# Tuning an antibody Fv against a DUF2442 protein

The target was a DUF2442 domain-containing protein from Paraburkholderia.

Target sequence: MRGVVFDLRFDNTHLLLNLSDGQSVRFPLNWFPVLKAATATEREHFAISLDQQQLFWPEIDEDLNVAALL

Starting heavy (HC) and light (LC) variable domains, each numbered sequentially: VH: EVQLVESGGGLVQPGKSLKLSCEASGFTFSKRHMHWVRQAPGRGLESVAYINNRGDAIKYADAVKGRFTVSRDNAKNLLFLQMNILKSEDTAMYYCARIKSSDSYWGQGTMVTVSS VL: DIQMTQSPSSLPASLGDRVTINCQASQDIYINLNWYQQKPGKAPKLLIYYTKALADGVPSRFSGSGSGRDSSFTISSLESEDIGSYYCQQDSSYTTTFGPGTKLEIK

Computed backbone of the complex, before any changes:
């Protein structure tokens, strides 16, 4: 059973997601050119959906369906 | 319900201009980047223009650079394509589209025919 | 711009056949490959996004795979309603590019 997203952070090359089951997953930023090009401030302005399966960055029009990526 | 409704197509002579419009509803248009995609009769899909949510990042297909201008009016939920110096190879169905991952919203298209 | 190619351009097939369409990009597009179906006179319909994720309402006989520059699309058992044109499409940049299309016909 996959966990749902409760938190995220970035390093220089990856988006790192912490899941509710205690696992962490990493996605290369190269997969998300809009996020890769964004400023640190823009990346921090995200929202997590109520079901915790999607992430939104409204300022830069980026949406990630995390469930579909896992 | 998401709707995209294109208008402004028609028959036009080479060298002339047309302006296409697309009215969006059912989503927050001002927060979404948008595309124009065209399809010549019997041919494949060709992306024509991209404009981001703010209207400050714009890209064009090579075939239309310098002739076409995409713009948007976020207050009125309108997307535009100004087409100048039209050529016969611009004859196509023109679609207004929102394309991003699982987001795929297309209008019905508006036909532009460039013929002498 | 990222160039996209597809093969075959025309694909005659019989009902019940397993059908595969291939797509190549001119550079790495990572997971950002989608597949569209288009019926005559209609706007394109999204079938697959993120290389392999099914769009809502799409039957499980459709699938996608691939990585890097190469992707494929498969119909496990062709049905009559699957006739139409199929396009791969990349969205790994601010712009998008479609492949030239594959016309799927009953032979």
């Amino acid at each position: 059973m996959r966990g749902v997203v409760f938190d995220l952070r970035f390093d220089n090359t990856h988006l790192l997601l912490n899941l509710s089951d205690g696992q962490s997953v990493r996605f290369p930023l190269n997969w998300f050119p809009v996020l890769k090009a964004a400023t640190a401030t823009e990346r921090e302005h995200f929202a997590i959906s109520l079901d915790q399966q999607q992430l939104f960055w409204p300022e830069i029009d980026e949406d990630l369906n995390v469930a579909a990526l896992l | 319900e998401v709707q995209l409704v294109e208008s402004g197509g028609g028959l036009v002579q080479p060298g002339k201009s047309l302006k296409l419009s697309c009215e969006a509803s059912g989503f927050t248009f001002s927060k979404r980047h948008m595309h124009w995609v065209r399809q010549a009769p019997g041919r494949g899909l060709e992306s024509v223009a991209y404009i981001n949510n703010r209207g400050d990042a714009i890209k064009y297909a090579d075939a239309v650079k310098g002739r076409f201008t995409v713009s948007r009016d976020n207050a009125k939920n309108l997307l535009f394509l100004q087409m100048n110096i039209l050529k016969s190879e611009d004859t196509a169905m023109y679609y207004c589209a929102r394309i991003k991952s699982s987001d795929s919203y297309w209008g019905q298209g508006t036909m532009v025919t460039v013929s002498s | 711009d990222i160039q996209m190619t597809q093969s075959p351009s025309s694909l005659p097939a019989s009902l019940g056949d397993r059908v595969t369409i291939n797509c190549q990009a001119s550079q790495d597009i990572y997971i950002n490959l989608n597949w569209y179906q288009q019926k005559p006179g209609k706007a394109p319909k999204l079938l697959i996004y993120y290389t392999k994720a099914l769009a809502d309402g799409v039957p499980s006989r459709f699938s996608g795979s691939g990585s890097g520059r190469d992707s494929s699309f498969t119909i496990s058992s062709l049905e009559s309603e699957d006739i139409g044109s199929y396009y791969c499409q990349q969205d790994s940049s601010y712009t998008t590019t479609f492949g030239p299309g594959t016309k799927l016909e009953i032979k």

All structures and effects on binding were computed, not measured, and reflect how a structure prediction model judged each interface.

## 1. HC D103S, LC A55K and LC S92Y

This variant was expected to be a stronger binder than the starting design and became the baseline. In CDR-H3, HC Asp103 had sat near target Asp63, so neutral serine plausibly relieved a repulsion. In CDR-L3, LC Tyr92 rested against target Pro33, which serine had only grazed. LC position 55 made no lasting contact either way, while LC Tyr50 gained packing and a backbone hydrogen bond with target Asn65. No substitution could be credited alone.

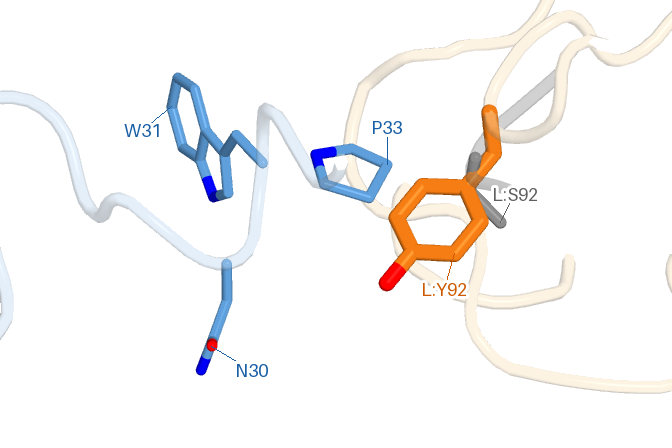
LC S92Y beside target Asn30, Trp31 and Pro33, with the old side chain gray, the new one orange and target residues blue. Dashes in these pictures mark polar contacts in a single prediction; the description keeps to bonds found in a majority of the models.

## 2. LC Y49V

This framework substitution was predicted to be tolerated, but offered no gain and was not kept. Tyrosine had hydrogen-bonded to target Asn65 and leaned on target Ala68, whereas valine only brushed the latter. HC Arg98 also lost its salt bridges to target Asp61 and Asp63, suggesting these contacts were dispensable here.

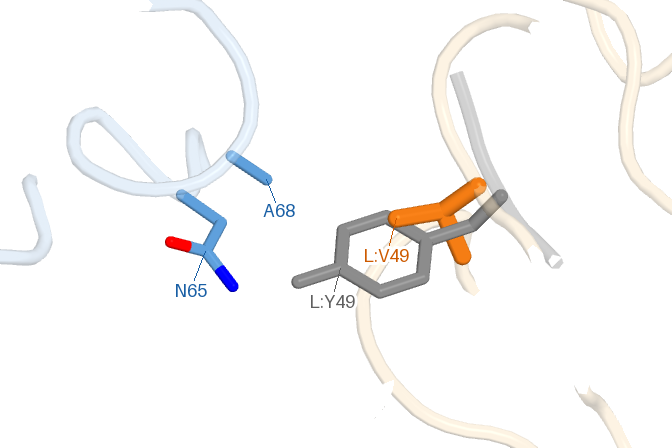
LC Y49V with target Asn65 and Ala68.

## 3. LC Y30M

The modelled interface deteriorated sharply with this CDR-L1 substitution, and the baseline stayed. Methionine lay against target Asn30 and Trp31 just as tyrosine had, so the contacts did not explain the drop. Perhaps a flexible chain fitted the tryptophan less well than tyrosine's flat ring.

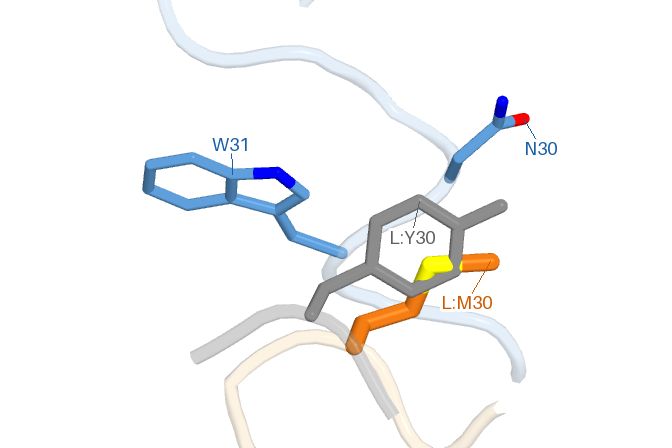
LC Y30M with target Asn30 and Trp31.

## 4. HC R98M, LC Y30P and LC Y94H

Together these were predicted to be very damaging and were discarded. Uncharged HC Met98 gave up the salt bridges to target Asp61 and Asp63, and LC Pro30 reached target Trp31 but no longer Asn30. HC His33 also lost a hydrogen bond to target Asp61. New contacts, from LC His94 to target Asp61 and LC Tyr92 to the target Asn30 backbone, apparently could not compensate.

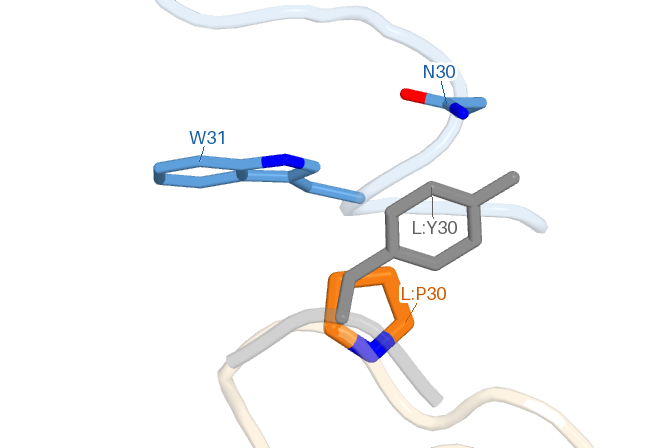
LC Y30P with target Asn30 and Trp31.

## 5. HC N53D, LC Y50F and LC Y92W

This variant was expected to be a much weaker binder and was dropped. In the baseline, HC Asn53 and LC Tyr50 hydrogen-bonded to the target backbone at Pro58 and Asn65, respectively, and LC Tyr92 covered target Pro33. The variant could not be placed reliably, so a missing hydroxyl, a bulkier ring or added charge near the target's acidic residues remained only possible causes.

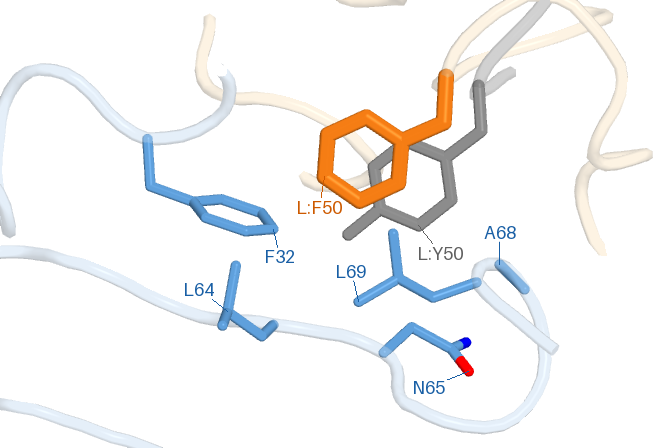
LC Y50F with target Asn65, Ala68 and Leu69.

## 6. HC N53S, LC I31Y and LC Y94F

These substitutions were expected to hurt badly, leaving the baseline unchanged. Shorter HC Ser53 lost the hydrogen bond to the target Pro58 backbone, while LC Tyr31 and Phe94 still met target Trp31 and Val34, respectively. HC Arg32 lost its salt bridges to target Asp61 and Asp63, and HC Arg54 its bond to the target Glu59 backbone, suggesting a wider disturbance.

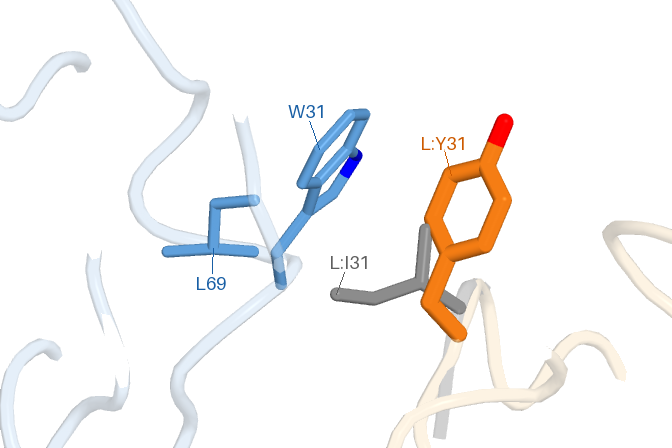
LC I31Y with target Trp31 and Leu69.

## 7. LC Y30H

Histidine here was predicted to be very harmful and was not adopted. It retained contact with target Asn30 and Trp31, although LC Tyr50 lost its hydrogen bond to the target Asn65 backbone. Alongside methionine, this suggested that the site favored tyrosine's particular size and chemistry, which a smaller aromatic ring could not supply.

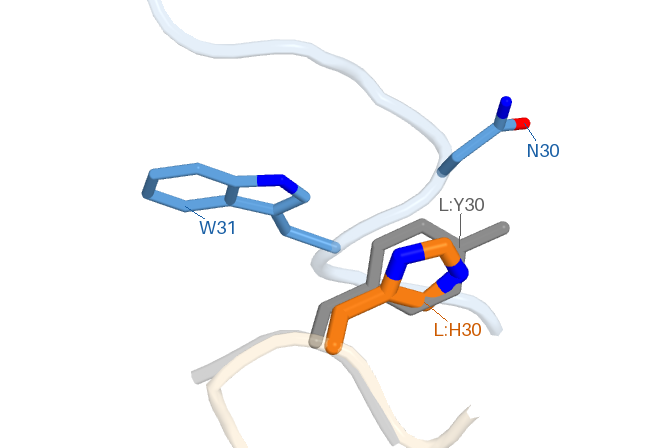
LC Y30H with target Asn30 and Trp31.

## 8. HC R32P, HC S101D and LC Y30V

The modelled interface deteriorated greatly, so none was carried forward. Proline removed the CDR-H1 charge that had paired with target Asp61 and Asp63, and valine removed the ring beside target Trp31. HC Ser101 had made no stable contact. The binding geometry was too uncertain to assign new contacts.

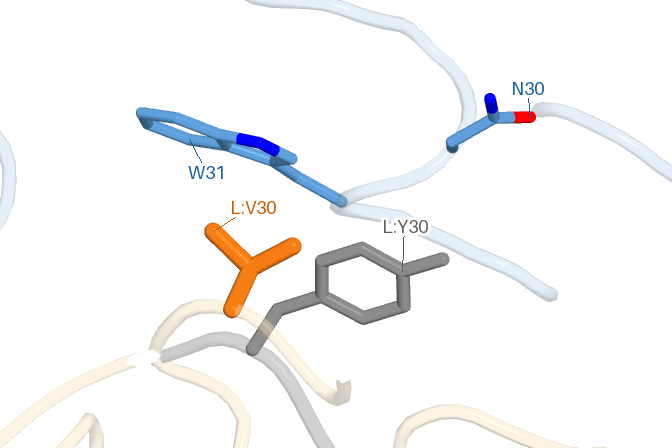
LC Y30V with target Asn30 and Trp31.

## 9. HC S102Y, LC Y30L and LC Y49V

A far weaker binder was expected from this combination, and the baseline held. HC Ser102 had skimmed target Asn65, and no trustworthy arrangement emerged for the new side chains. Since LC Y49V alone was tolerated, suspicion fell on losing LC Tyr30 or adding bulk at HC position 102.

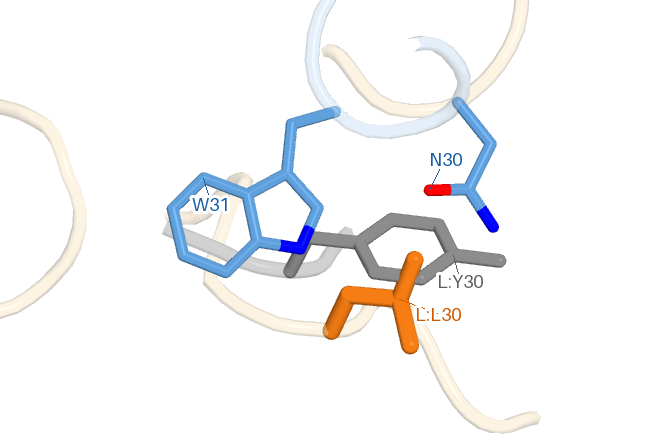
LC Y30L with target Asn30 and Trp31.

## 10. HC H33S, HC R54K and LC Y94L

This set was predicted to be harmless, though it did not displace the baseline. HC Ser33 preserved histidine's hydrogen bonds to target Asp61 without its packing, hinting that the bonds mattered more than the ring. HC Lys54 released the target Glu59 backbone, LC Leu94 left target Val34, and HC Lys100 gained packing against target Glu62.

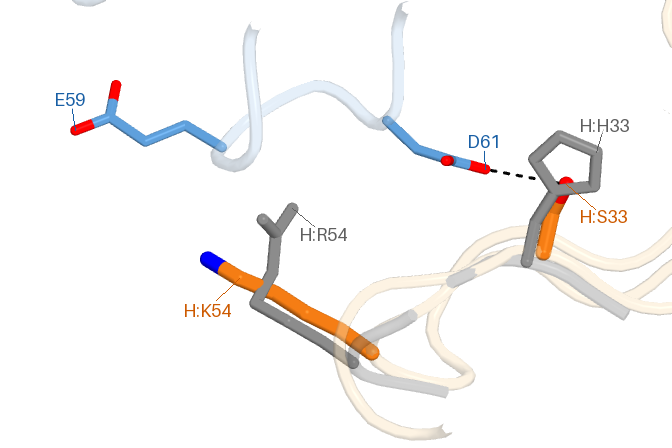
HC H33S and HC R54K with target Glu59 and Asp61.

## 11. LC N32Y

This CDR-L1 substitution was predicted to be severely damaging and was set aside. Tyrosine kept asparagine's hydrogen bond to the target Trp31 backbone and added packing there, while HC Arg54 lost its bond to target Glu59. That loss had been tolerated in variant 10, so the contacts offered no clear explanation.

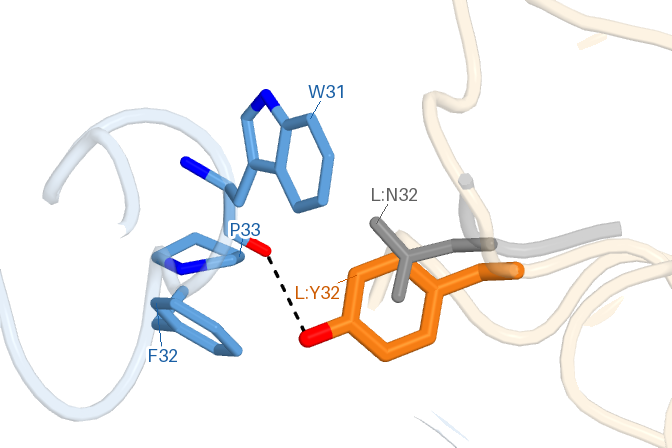
LC N32Y with target Trp31, Phe32 and Pro33.

## 12. HC S102D

The modelled interface improved with this CDR-H3 substitution, which joined the baseline. Where serine had scarcely reached target Asn65, aspartate lay against it and formed a hydrogen bond. A carboxylate extends farther than serine's hydroxyl and readily accepts hydrogen bonds from an amide, which probably explained the gain.

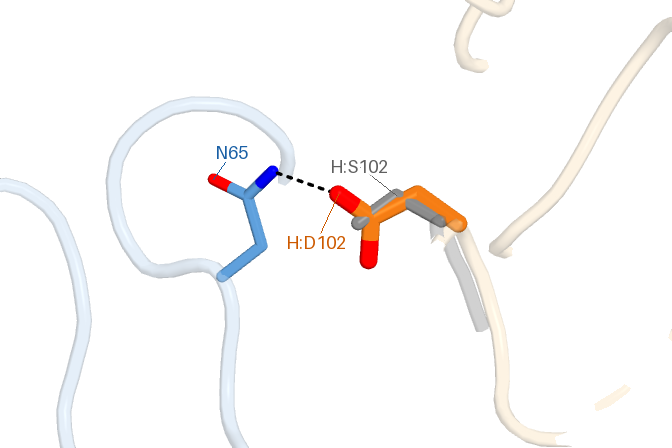
HC S102D with target Asn65.

## 13. HC H33N, HC D56N and HC A57E

These were expected to hurt and were not retained. HC Asn33 kept the backbone hydrogen bond and packing with target Asp61 but lost the side-chain bond that serine had preserved, a plausible cause. The CDR-H2 positions 56 and 57 had no persistent contact before or after. HC Arg54 also released target Glu59, and HC Asp102 lost its packing with target Asn65.

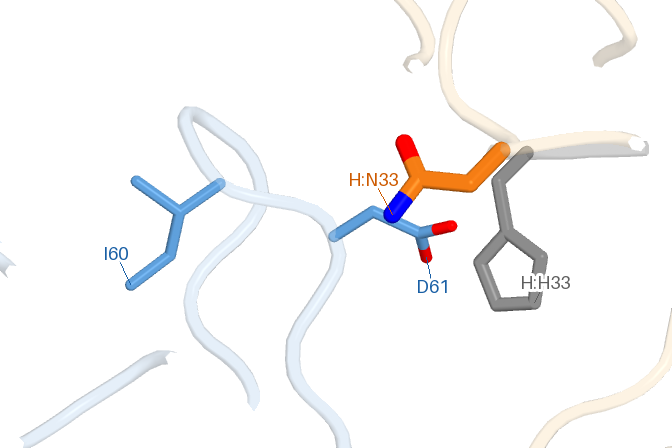
HC H33N with target Ile60 and Asp61.

## 14. HC R54K, HC D102N and LC D91S

This variant was expected to be a weaker binder, and the baseline remained. HC Lys54 and Asn102 lost the hydrogen bonds to target Glu59 and Asn65, respectively, while LC position 91 stayed unengaged. HC Arg98 lost its salt bridges, and HC Lys100 switched from target Glu62 to Asp61. This fitted a preference for HC Asp102 without isolating it.

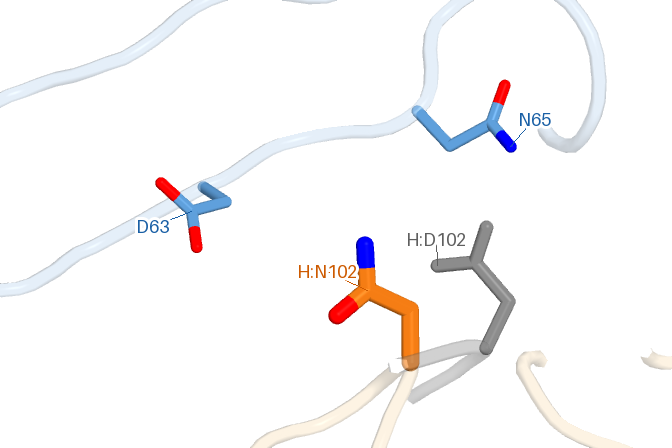
HC D102N with target Asp63 and Asn65.

## 15. HC A57E, LC T51I and LC Y94S

The combination was predicted to be advantageous and became the baseline. None of the new side chains held a lasting target contact, and LC Tyr94 had by then only brushed target Val34. However, LC Ile31 gained packing against target Phe32 and Leu69, so the benefit may have been indirect, through a better hydrophobic fit.

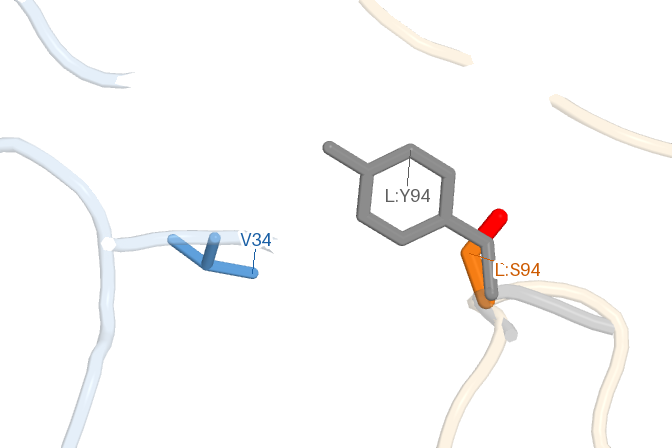
LC Y94S with target Val34.

## 16. HC K31R, HC D102G and LC Y50K

These substitutions were predicted to be harmful and were left out. HC Gly102 lost contact with target Asn65, and LC Lys50 abandoned target Asn65, Ala68 and Leu69, a partly nonpolar surface probably ill suited to lysine. HC Arg31 only grazed target Pro58, where lysine had rested, and LC Ile31 lost its newly gained packing.

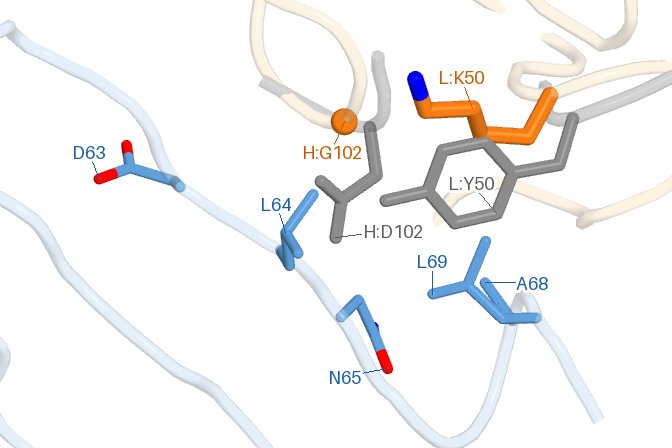
LC Y50K and HC D102G with target Asp63, Asn65, Ala68 and Leu69.

## The final design and what the target favored

Variant 15 was the best overall and was expected to be a much stronger binder than the start, with a confidently modelled interface. It carried HC A57E, S102D and D103S, and LC T51I, A55K, S92Y and Y94S.

Final sequences: VH: EVQLVESGGGLVQPGKSLKLSCEASGFTFSKRHMHWVRQAPGRGLESVAYINNRGDEIKYADAVKGRFTVSRDNAKNLLFLQMNILKSEDTAMYYCARIKSDSSYWGQGTMVTVSS VL: DIQMTQSPSSLPASLGDRVTINCQASQDIYINLNWYQQKPGKAPKLLIYYIKALKDGVPSRFSGSGSGRDSSFTISSLESEDIGSYYCQQDYSSTTTFGPGTKLEIK

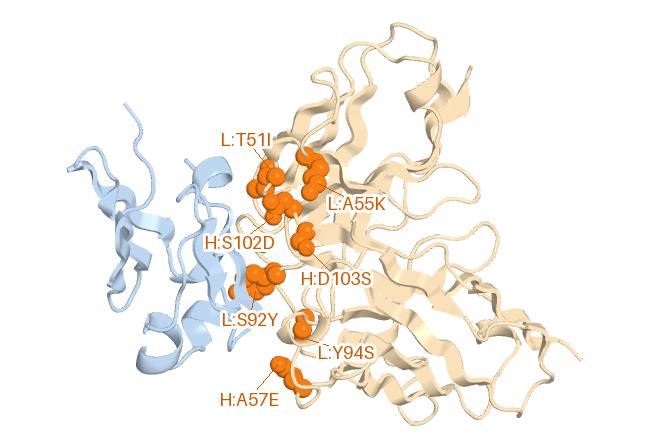
The final complex, with the target pale blue, the binder pale orange and side chains that differ from the start as orange spheres.

Along the target's acidic strand, the predictions favored positive charges and hydrogen bonds. HC Arg32 and Arg98 paired with target Asp61 and Asp63, HC Lys100 met target Glu62, and either histidine or serine at HC position 33 bonded to target Asp61. Negative charge depended on placement: aspartate suited HC position 102, facing target Asn65, but seemed best avoided at 103, near target Asp63.

Against the target's helices, the predictions favored aromatic and nonpolar side chains: LC Tyr30 and Ile31 around target Trp31, LC Tyr92 on target Pro33, and LC Tyr50 over target Ala68 and Leu69. LC position 49 was more forgiving. The clearest changes to avoid were replacing LC Tyr30 and enlarging LC Asn32 to tyrosine, even when the local contacts appeared intact.